# Design review: a minibinder against a Microctonus lipocalin-type domain

The surface covered by the binder ran along an exposed strand of the target, across a patch of aromatic side chains and out to the largely polar loops on either side. The target was a lipocalin/cytosolic fatty-acid binding domain-containing protein from Microctonus, and the binder was a 64-residue minibinder.

Target sequence: MSTNKFIMLTIAAYFGMFGLVSNFINAEEITLDQIVGHWYTVGIIAPSLSKVSLRCDRRNITKGPDDTFNDVHTVITDVLHTYNGVGRIKGSELHITYPAFGPGYVDVIKCLKSYDNGEEFILHKAKPKQSLLLSRKPTASDEVRAIFEKEAADANTEVRYIDQDNC

Starting binder sequence: MRYKYIATPLSVTKLPTDDPDDPEYLVRARLKDVRTGKVRIKDYIVEDDNPMDELPEVVSKSMQ

Predicted structure:
Amino acid sequence: MSTNKFIMLTIAAYFGMFGLVSNFINAEEITLDQIVGHWYTVGIIAPSLSKVSLRCDRRNITKGPDDTFNDVHTVITDVLHTYNGVGRIKGSELHITYPAFGPGYVDVIKCLKSYDNGEEFILHKAKPKQSLLLSRKPTASDEVRAIFEKEAADANTEVRYIDQDNC
Amino acid sequence: MRYKYIATPLSVTKLPTDDPDDPEYLVRARLKDVRTGKVRIKDYIVEDDNPMDELPEVVSKSMQ
Repeated sequence: MSTNKFIMLTIAAYFGMFGLVSNFINAEEITLDQIVGHWYTVGIIAPSLSKVSLRCDRRNITKGPDDTFNDVHTVITDVLHTYNGVGRIKGSELHITYPAFGPGYVDVIKCLKSYDNGEEFILHKAKPKQSLLLSRKPTASDEVRAIFEKEAADANTEVRYIDQDNC
Repeated sequence: MRYKYIATPLSVTKLPTDDPDDPEYLVRARLKDVRTGKVRIKDYIVEDDNPMDELPEVVSKSMQ
């Protein structure tokens, strides 16, 4: 399908079907200024849901040197887990490595769309396959929640909403 | 107190495997007891393509 994406874009531009088919380019470019700050993982869509209750999944993103960013990612079970990442933006993707682990592990997160003037994001990971709903607030707007819930329904699953109150 | 320990991964080592579709990782983590401040180093085996995403579940199950 990736080769067909380019062909469809070219054909649409040629025949004047521009606005209606432009959504076949499904990733939104992002900037460092758009992602700096605090983020809540409000919800997750994954092919199998863990039995373990995850709480307070959050990120604090700060600017680093040479257009890098620092990503302090925390999540709570009976244990507070803390992951210290260093990332770069490549177009619509966050590429995050973890210096403590060595250079071989890269977490790649693709931003599909932002909402509410950059206050809410839907993102996808390929490994493991999952979708993330990130927000500047501990909850997301009704509009974005409905969009995310439709994505889950289309995949025959449900959104796992993350408890942000019991931290 | 909402959690008993603070876990910080220290290293991730991919283990040798005959099955590339079933990767295993050795994750070494520091666990700090929130009440006492005592620190332990524990090793976890994580069977997943992305061991960081699965580590919370593995650690939590080890405490059941």

All structures and effects on binding described here were predicted by computation, and none was measured in a laboratory.

In the starting design, binder K4, Y5 and A7, leading into and along the first strand, formed backbone hydrogen bonds with target D78, L80 and T82. The binder's first helix lay alongside, with M52 against target Y83, F101 and Y105, and D53 in a salt bridge with target K125. A script chose the edits and applied them each time to the best design so far, called the template.

## 1. Y5→V + A7→R + L10→A

Y5→V + A7→R + L10→A was predicted to weaken binding to the target severely. All three edits fell in the binder's first strand. Y5 had rested against target V79, both Y5 and A7 had paired with the target's backbone, and L10 had only grazed target A100.

The variant could not be placed reliably on the target, so its new contacts were unknown. Losing an aromatic ring or adding a long, charged side chain may have disturbed the strand pairing, but no edit was tested alone. The starting design remained the template.

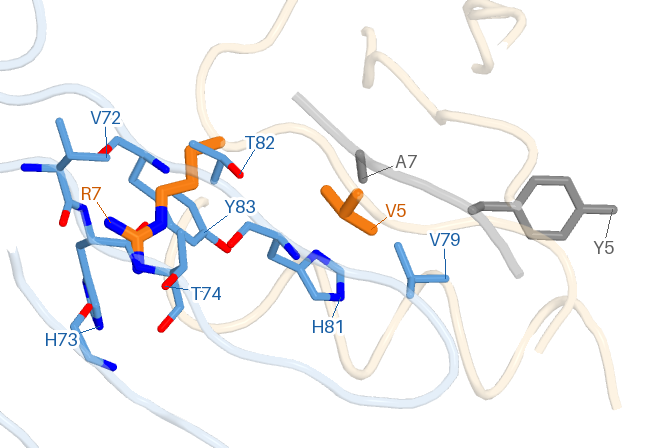
Binder edits A7→R and Y5→V, laid onto the earlier design's pose near target V79, H81, T82 and Y83, with old side chains gray, new ones orange and target residues blue. These views use one predicted model apiece and draw its polar contacts as dashes; only those that persist from model to model count as bonds in the text.

## 2. Y3→M + I6→V + L10→T

For this binder, Y3→M + I6→V + L10→T greatly hindered predicted binding. In the loop before the strand, M3 met target I76, V79 and L80 as the tyrosine had. V6 still lay against target L80, and T10 stayed at the fringe of target A100.

Binder K4 lost its backbone pairing with target D78, while binder S60 gained a hydrogen bond to that residue. Smaller side chains at positions 3 and 6 may have supported the end of the strand less well, though the effects of the edits could not be separated. None was kept.

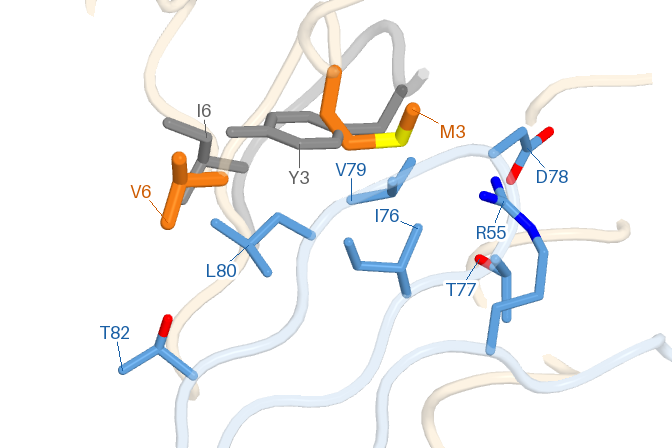
Binder edits Y3→M and I6→V beside target I76, D78, V79 and L80.

## 3. E57→Q

With E57→Q in place, the binder was predicted to hold the target more tightly. On the binder's helix, E57 had hydrogen-bonded to target S50 and touched target V52. Q57 lay against both and formed a hydrogen bond to the V52 backbone.

Binder E54 also gained hydrogen bonds to target S50, and binder D53 to target Q130, while packing lapsed between binder N50 and target Y105 and between binder S60 and target V52. Unlike a carboxylate, an amide can donate hydrogen bonds, which may have seated this template's helix better against the target loop. The design became the template.

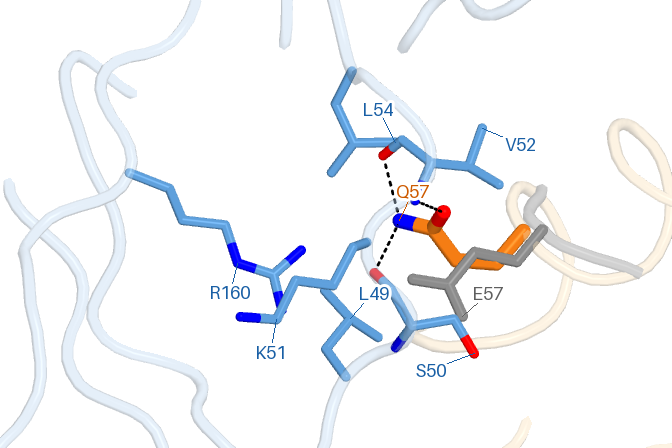
Binder edit E57→Q beside target S50, K51 and V52.

## 4. S60→T

Assessed for binding to the target, the S60→T variant was predicted to bind about as strongly as the template. S60, farther along the helix, had touched target T77. Threonine hydrogen-bonded to that residue and, with its extra methyl group, also reached target V52 and D78. The added contacts brought no clear benefit, and serine stayed.

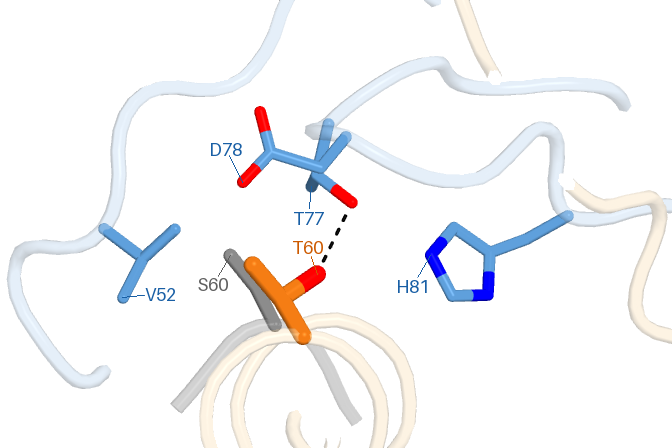
Binder edit S60→T among target V52, T77, D78 and H81.

## 5. E54→P

E54→P sharply weakened modelled binding. Binder E54 had leaned on target L49 and hydrogen-bonded to target S50, whereas proline only brushed L49. Elsewhere on the helix, P51 lost contact with target Y105, M52 lost its backbone bond to target Y83, and Q57 lost its bond to target V52.

Proline lacks both a polar side chain and the backbone amide hydrogen that a helix uses, so it probably distorted this segment as well as removing local bonds. The edit was dropped.

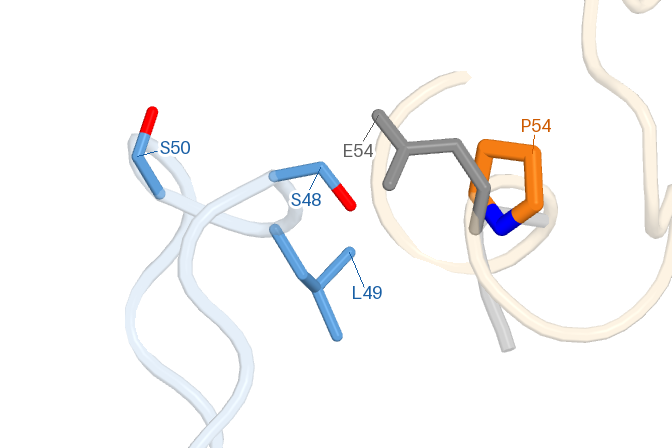
Binder edit E54→P next to target S48, L49 and S50.

## 6. V12→S

For this binder, V12→S helped predicted binding. V12, in the first strand, had rested on target F101. Serine kept that contact and added a backbone-to-backbone hydrogen bond with target A100, while binder V27 and P51 also came against target F101.

The smaller, unbranched side chain may have let the backbones approach more closely. The gain came despite the loss of hydrogen bonds from binder N50 to target Y105 and from binder Q57 to target V52. This design, carrying E57→Q and V12→S, became the template.

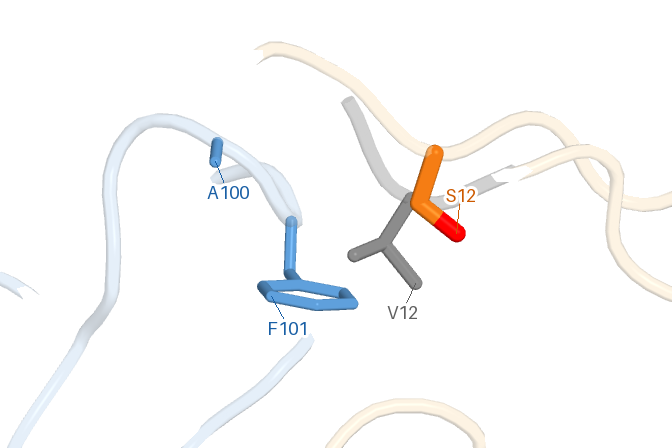
Binder edit V12→S beside target A100 and F101.

## 7. M1→P

Once M1→P was introduced, the binder was predicted to bind more loosely. Neither residue made a lasting contact with the target from this terminal position. Neighbouring R2 lost its hydrogen bond to target N166, perhaps because proline constrained the chain end. Binder E54 also lost its bonds to target S50, for no evident local reason. Methionine was retained.

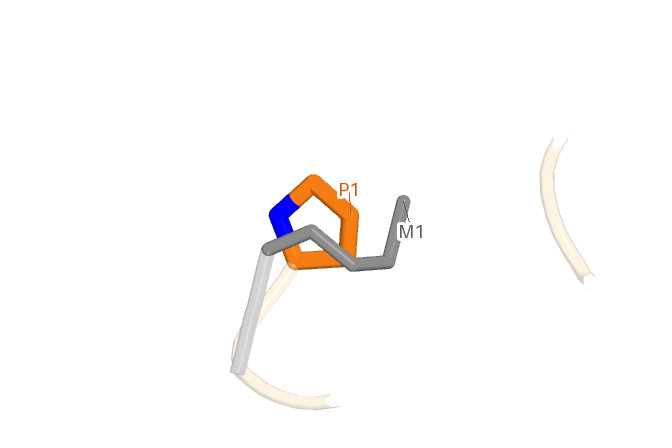
Binder edit M1→P, with no target residue near enough to be drawn.

## 8. T17→V

When its binding was computed, the T17→V variant bound less strongly than the template. Position 17 lay in a binder loop and had no steady contact with the target before or after. The hydrogen bonds from binder E54 to target S50 disappeared again, but the contacts did not explain how this edit had its effect. The template stood.

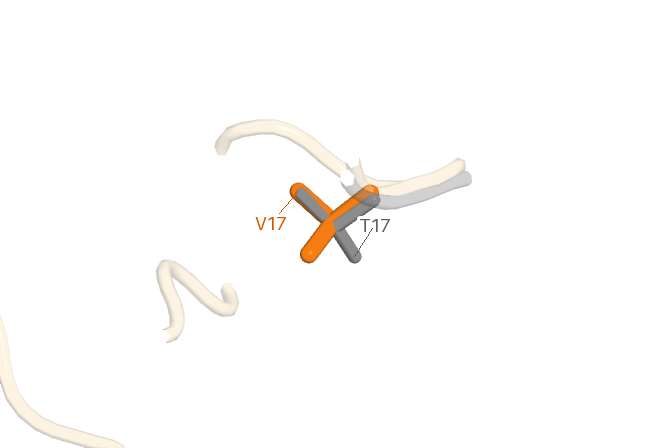
Binder edit T17→V, with no target residue within drawing distance.

## 9. P51→I + M52→K + V59→I

P51→I + M52→K + V59→I strengthened predicted binding to the target. At the start of the helix, I51 kept the contacts with target F101 and Y105 and added a backbone hydrogen bond to Y105. K52 preserved methionine's packing against target Y83, Y98, F101 and Y105 and its backbone bond to Y83. It also formed new hydrogen bonds to target H73 and, through its backbone, to target Y105. I59 covered target V79 and H81 as valine had.

Replacing proline frees a backbone amide, and lysine can lay its hydrocarbon stem across aromatic rings while its tip reaches a polar partner. Either could have contributed, but no edit was isolated. Binder K52 sat near like-charged target R59, binder D53 sat near like-charged target D107, and binder E54 lost its bonds to target S50, all apparently tolerable costs. The three edits entered the template together.

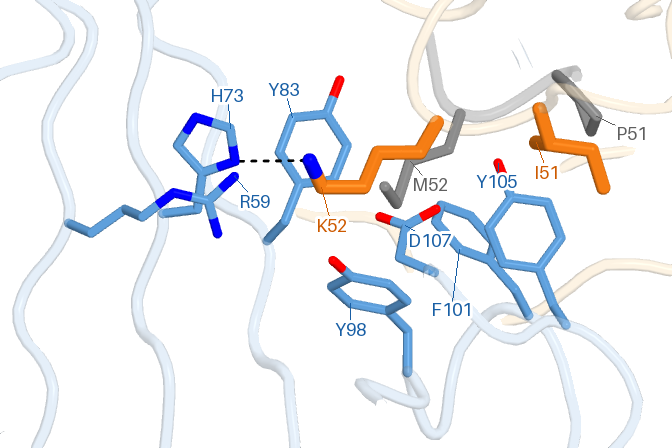
Binder edits M52→K and P51→I among target R59, H73, Y83, Y98, F101 and Y105.

## 10. Q57→E

For this binder, Q57→E was roughly neutral for predicted binding. Both residues hydrogen-bonded to target S50 and touched target V52. The bond to the V52 backbone seen in design 3 had already gone from the template, which may be why restoring glutamate now cost so little. Q57 was kept.

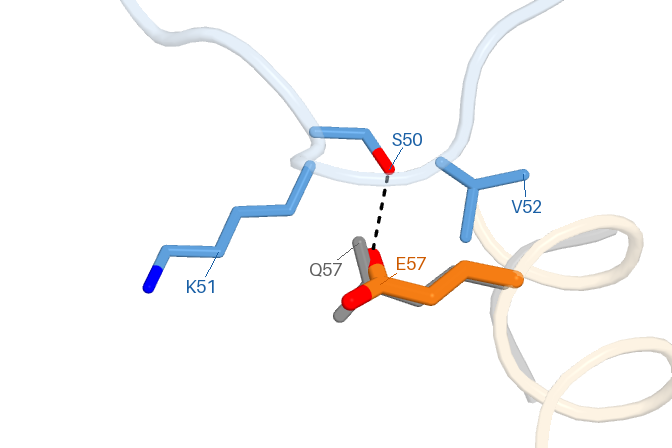
Binder edit Q57→E beside target S50, K51 and V52.

## 11. R2→N

With R2→N in place, the binder was expected to bind much as before. This loop position kept its backbone hydrogen bond to target R55, while its packing shifted from target N166 to C167. A bond made by the backbone plausibly had little need of arginine's length or charge. The template did not change.

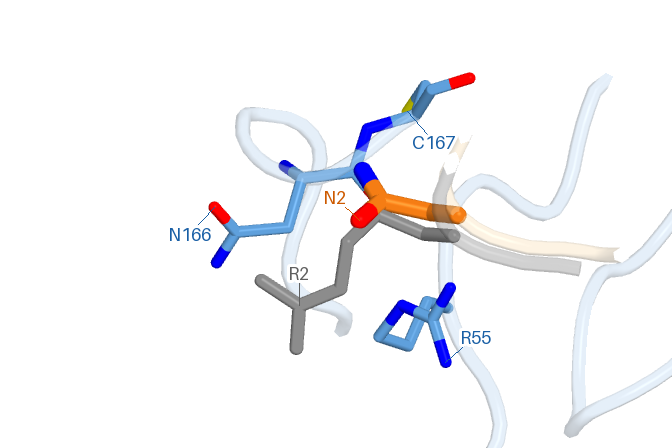
Binder edit R2→N near target R55, N166 and C167.

## 12. S60→T

Assessed on the current template, the S60→T variant matched it closely in predicted binding. By now binder S60 hydrogen-bonded to target T77 and D78. Threonine kept the bond to T77, lost the one to D78, and nestled against both and target V52. The exchange of polar contact for packing appeared to be about even, and it was not carried forward.

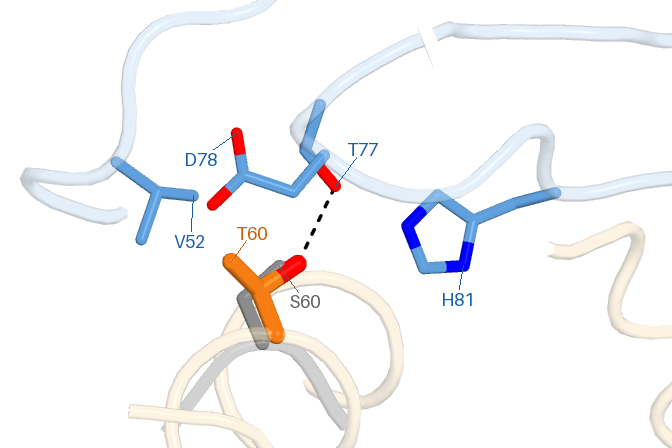
Binder edit S60→T with target V52, T77, D78 and H81.

## 13. R2→N + T8→I + Q57→E

R2→N + T8→I + Q57→E left computed binding essentially unchanged. N2 held the backbone bond to target R55 and touched target N166 and C167, and E57 reproduced glutamine's contacts. In the strand, position 8 only skimmed target T82 and N84 with either side chain, so isoleucine probably had little surface to bury. The result agreed with designs 10 and 11, and the template stayed.

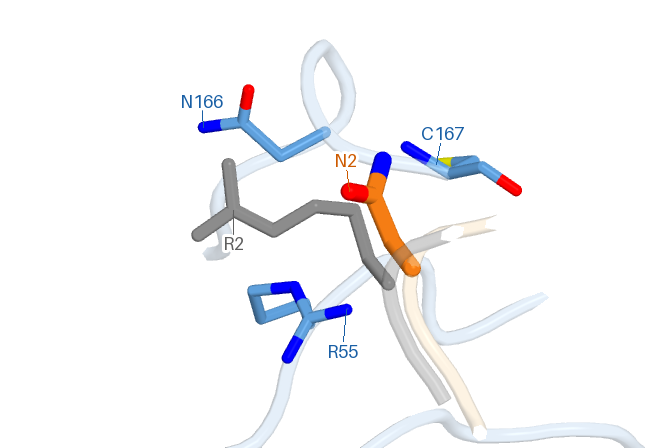
Binder edit R2→N alongside target R55, N166 and C167.

## 14. S11→I + D53→E + Q57→H

For this binder, S11→I + D53→E + Q57→H made little difference to predicted binding. Strand position 11 remained marginal to target A100. On the helix, E53 kept the salt bridge to target K125 and the contacts with target P128 and Q130, without the close approach to target D107. H57 retained the bond to target S50 and the packing against target V52, and extended to target L54.

Binder K52 gained a salt bridge to target D107, and binder S12 a further hydrogen bond to target A100. The contacts did not explain why these favorable-looking changes brought no gain. None of the edits was adopted.

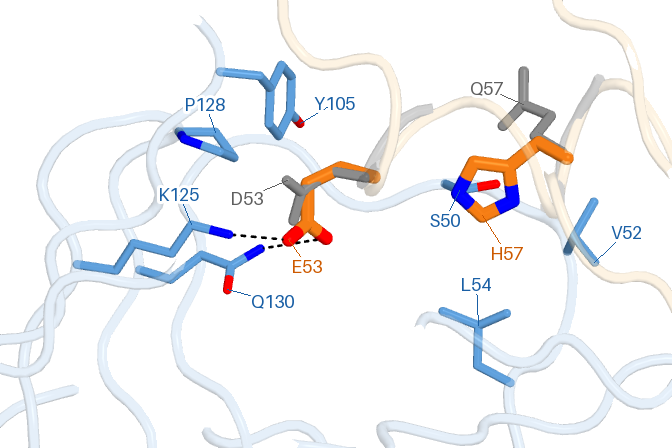
Binder edits D53→E and Q57→H with target S50, V52, L54, K125, P128 and Q130.

## 15. Q57→V

Once Q57→V was made, the binder bound about as before in the model. Valine stayed against target V52 but could not hydrogen-bond to target S50. Binder D53 no longer sat close to target D107, while binder P56 and I59 lost contact with target Y83 and V79, respectively. The bond to target S50 therefore seemed dispensable in this template, which kept Q57.

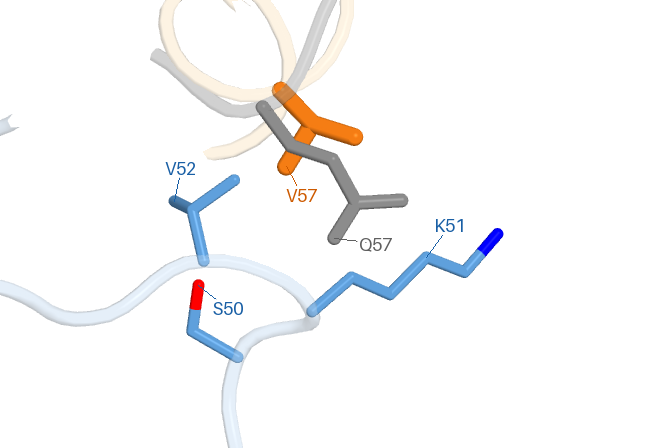
Binder edit Q57→V beside target S50, K51 and V52.

## 16. Y5→N + A7→Q + D49→S

Evaluated for binding, the Y5→N + A7→Q + D49→S variant was predicted to bind far less strongly than the template. N5 lost tyrosine's packing against target V79 and its backbone pairing with target L80. Q7 gained a hydrogen bond to target H81 and still paired with target T82, but no longer with L80. In the loop before the helix, S49 settled against target K127.

Binder R2 also lost its bond to target R55, and binder Y3 came away from target I76 and L80, suggesting that the start of the strand had peeled off. As in design 1, positions 5 and 7 changed together with another, so no single edit could be blamed. The edits were discarded.

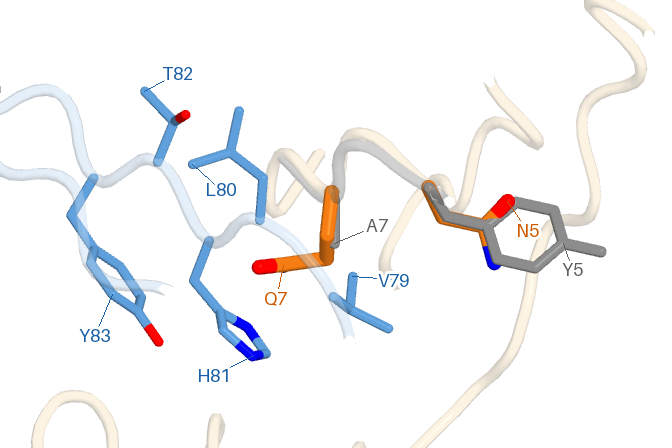
Binder edits A7→Q and Y5→N along target V79, L80, H81, T82 and Y83.

## The final design and what the target favored

The best design overall was design 9, which carried V12→S + P51→I + M52→K + E57→Q + V59→I and was predicted to bind far better than the starting design.

Final binder sequence: MRYKYIATPLSSTKLPTDDPDDPEYLVRARLKDVRTGKVRIKDYIVEDDNIKDELPQVISKSMQ

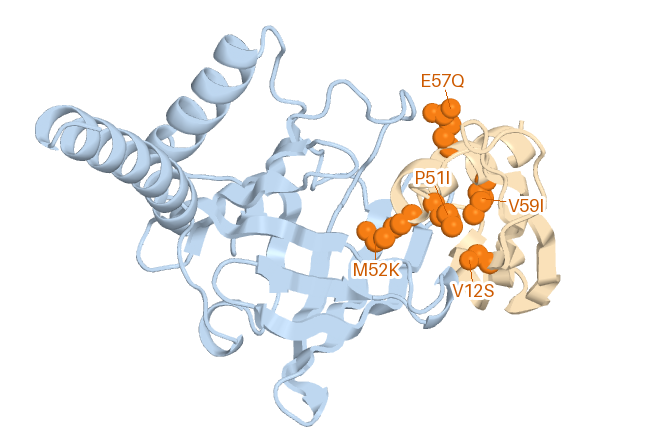
The whole final complex, with the target pale blue, the binder pale orange and the side chains that differ from the start as orange spheres.

The predictions favored a binder strand paired through its backbone with target D78, L80 and T82. It was best left with aromatic Y3 and Y5 and hydrophobic I6 over target I76, V79 and L80, and with a small alanine at position 7. Farther along, binder P9 met target Y83 and F101, and serine was preferred to valine at position 12, beside target A100.

On the helix, the predictions favored I51, K52 and I59 as a set. These supplied nonpolar bulk and an available backbone amide near target Y105, a long side chain with a polar tip across the aromatic patch, and hydrophobic cover for target V79 and H81. Either acidic residue at binder position 53 paired with target K125. In the final template, binder positions 2, 8, 11, 57 and 60 accepted the alternatives tried without clear gain or loss.

The predictions argued against proline at binder positions 1 and 54 and, for unclear reasons, valine at position 17. They also strongly disfavored every combination that replaced Y3 and I6, or Y5 and A7, along the binder's paired strand.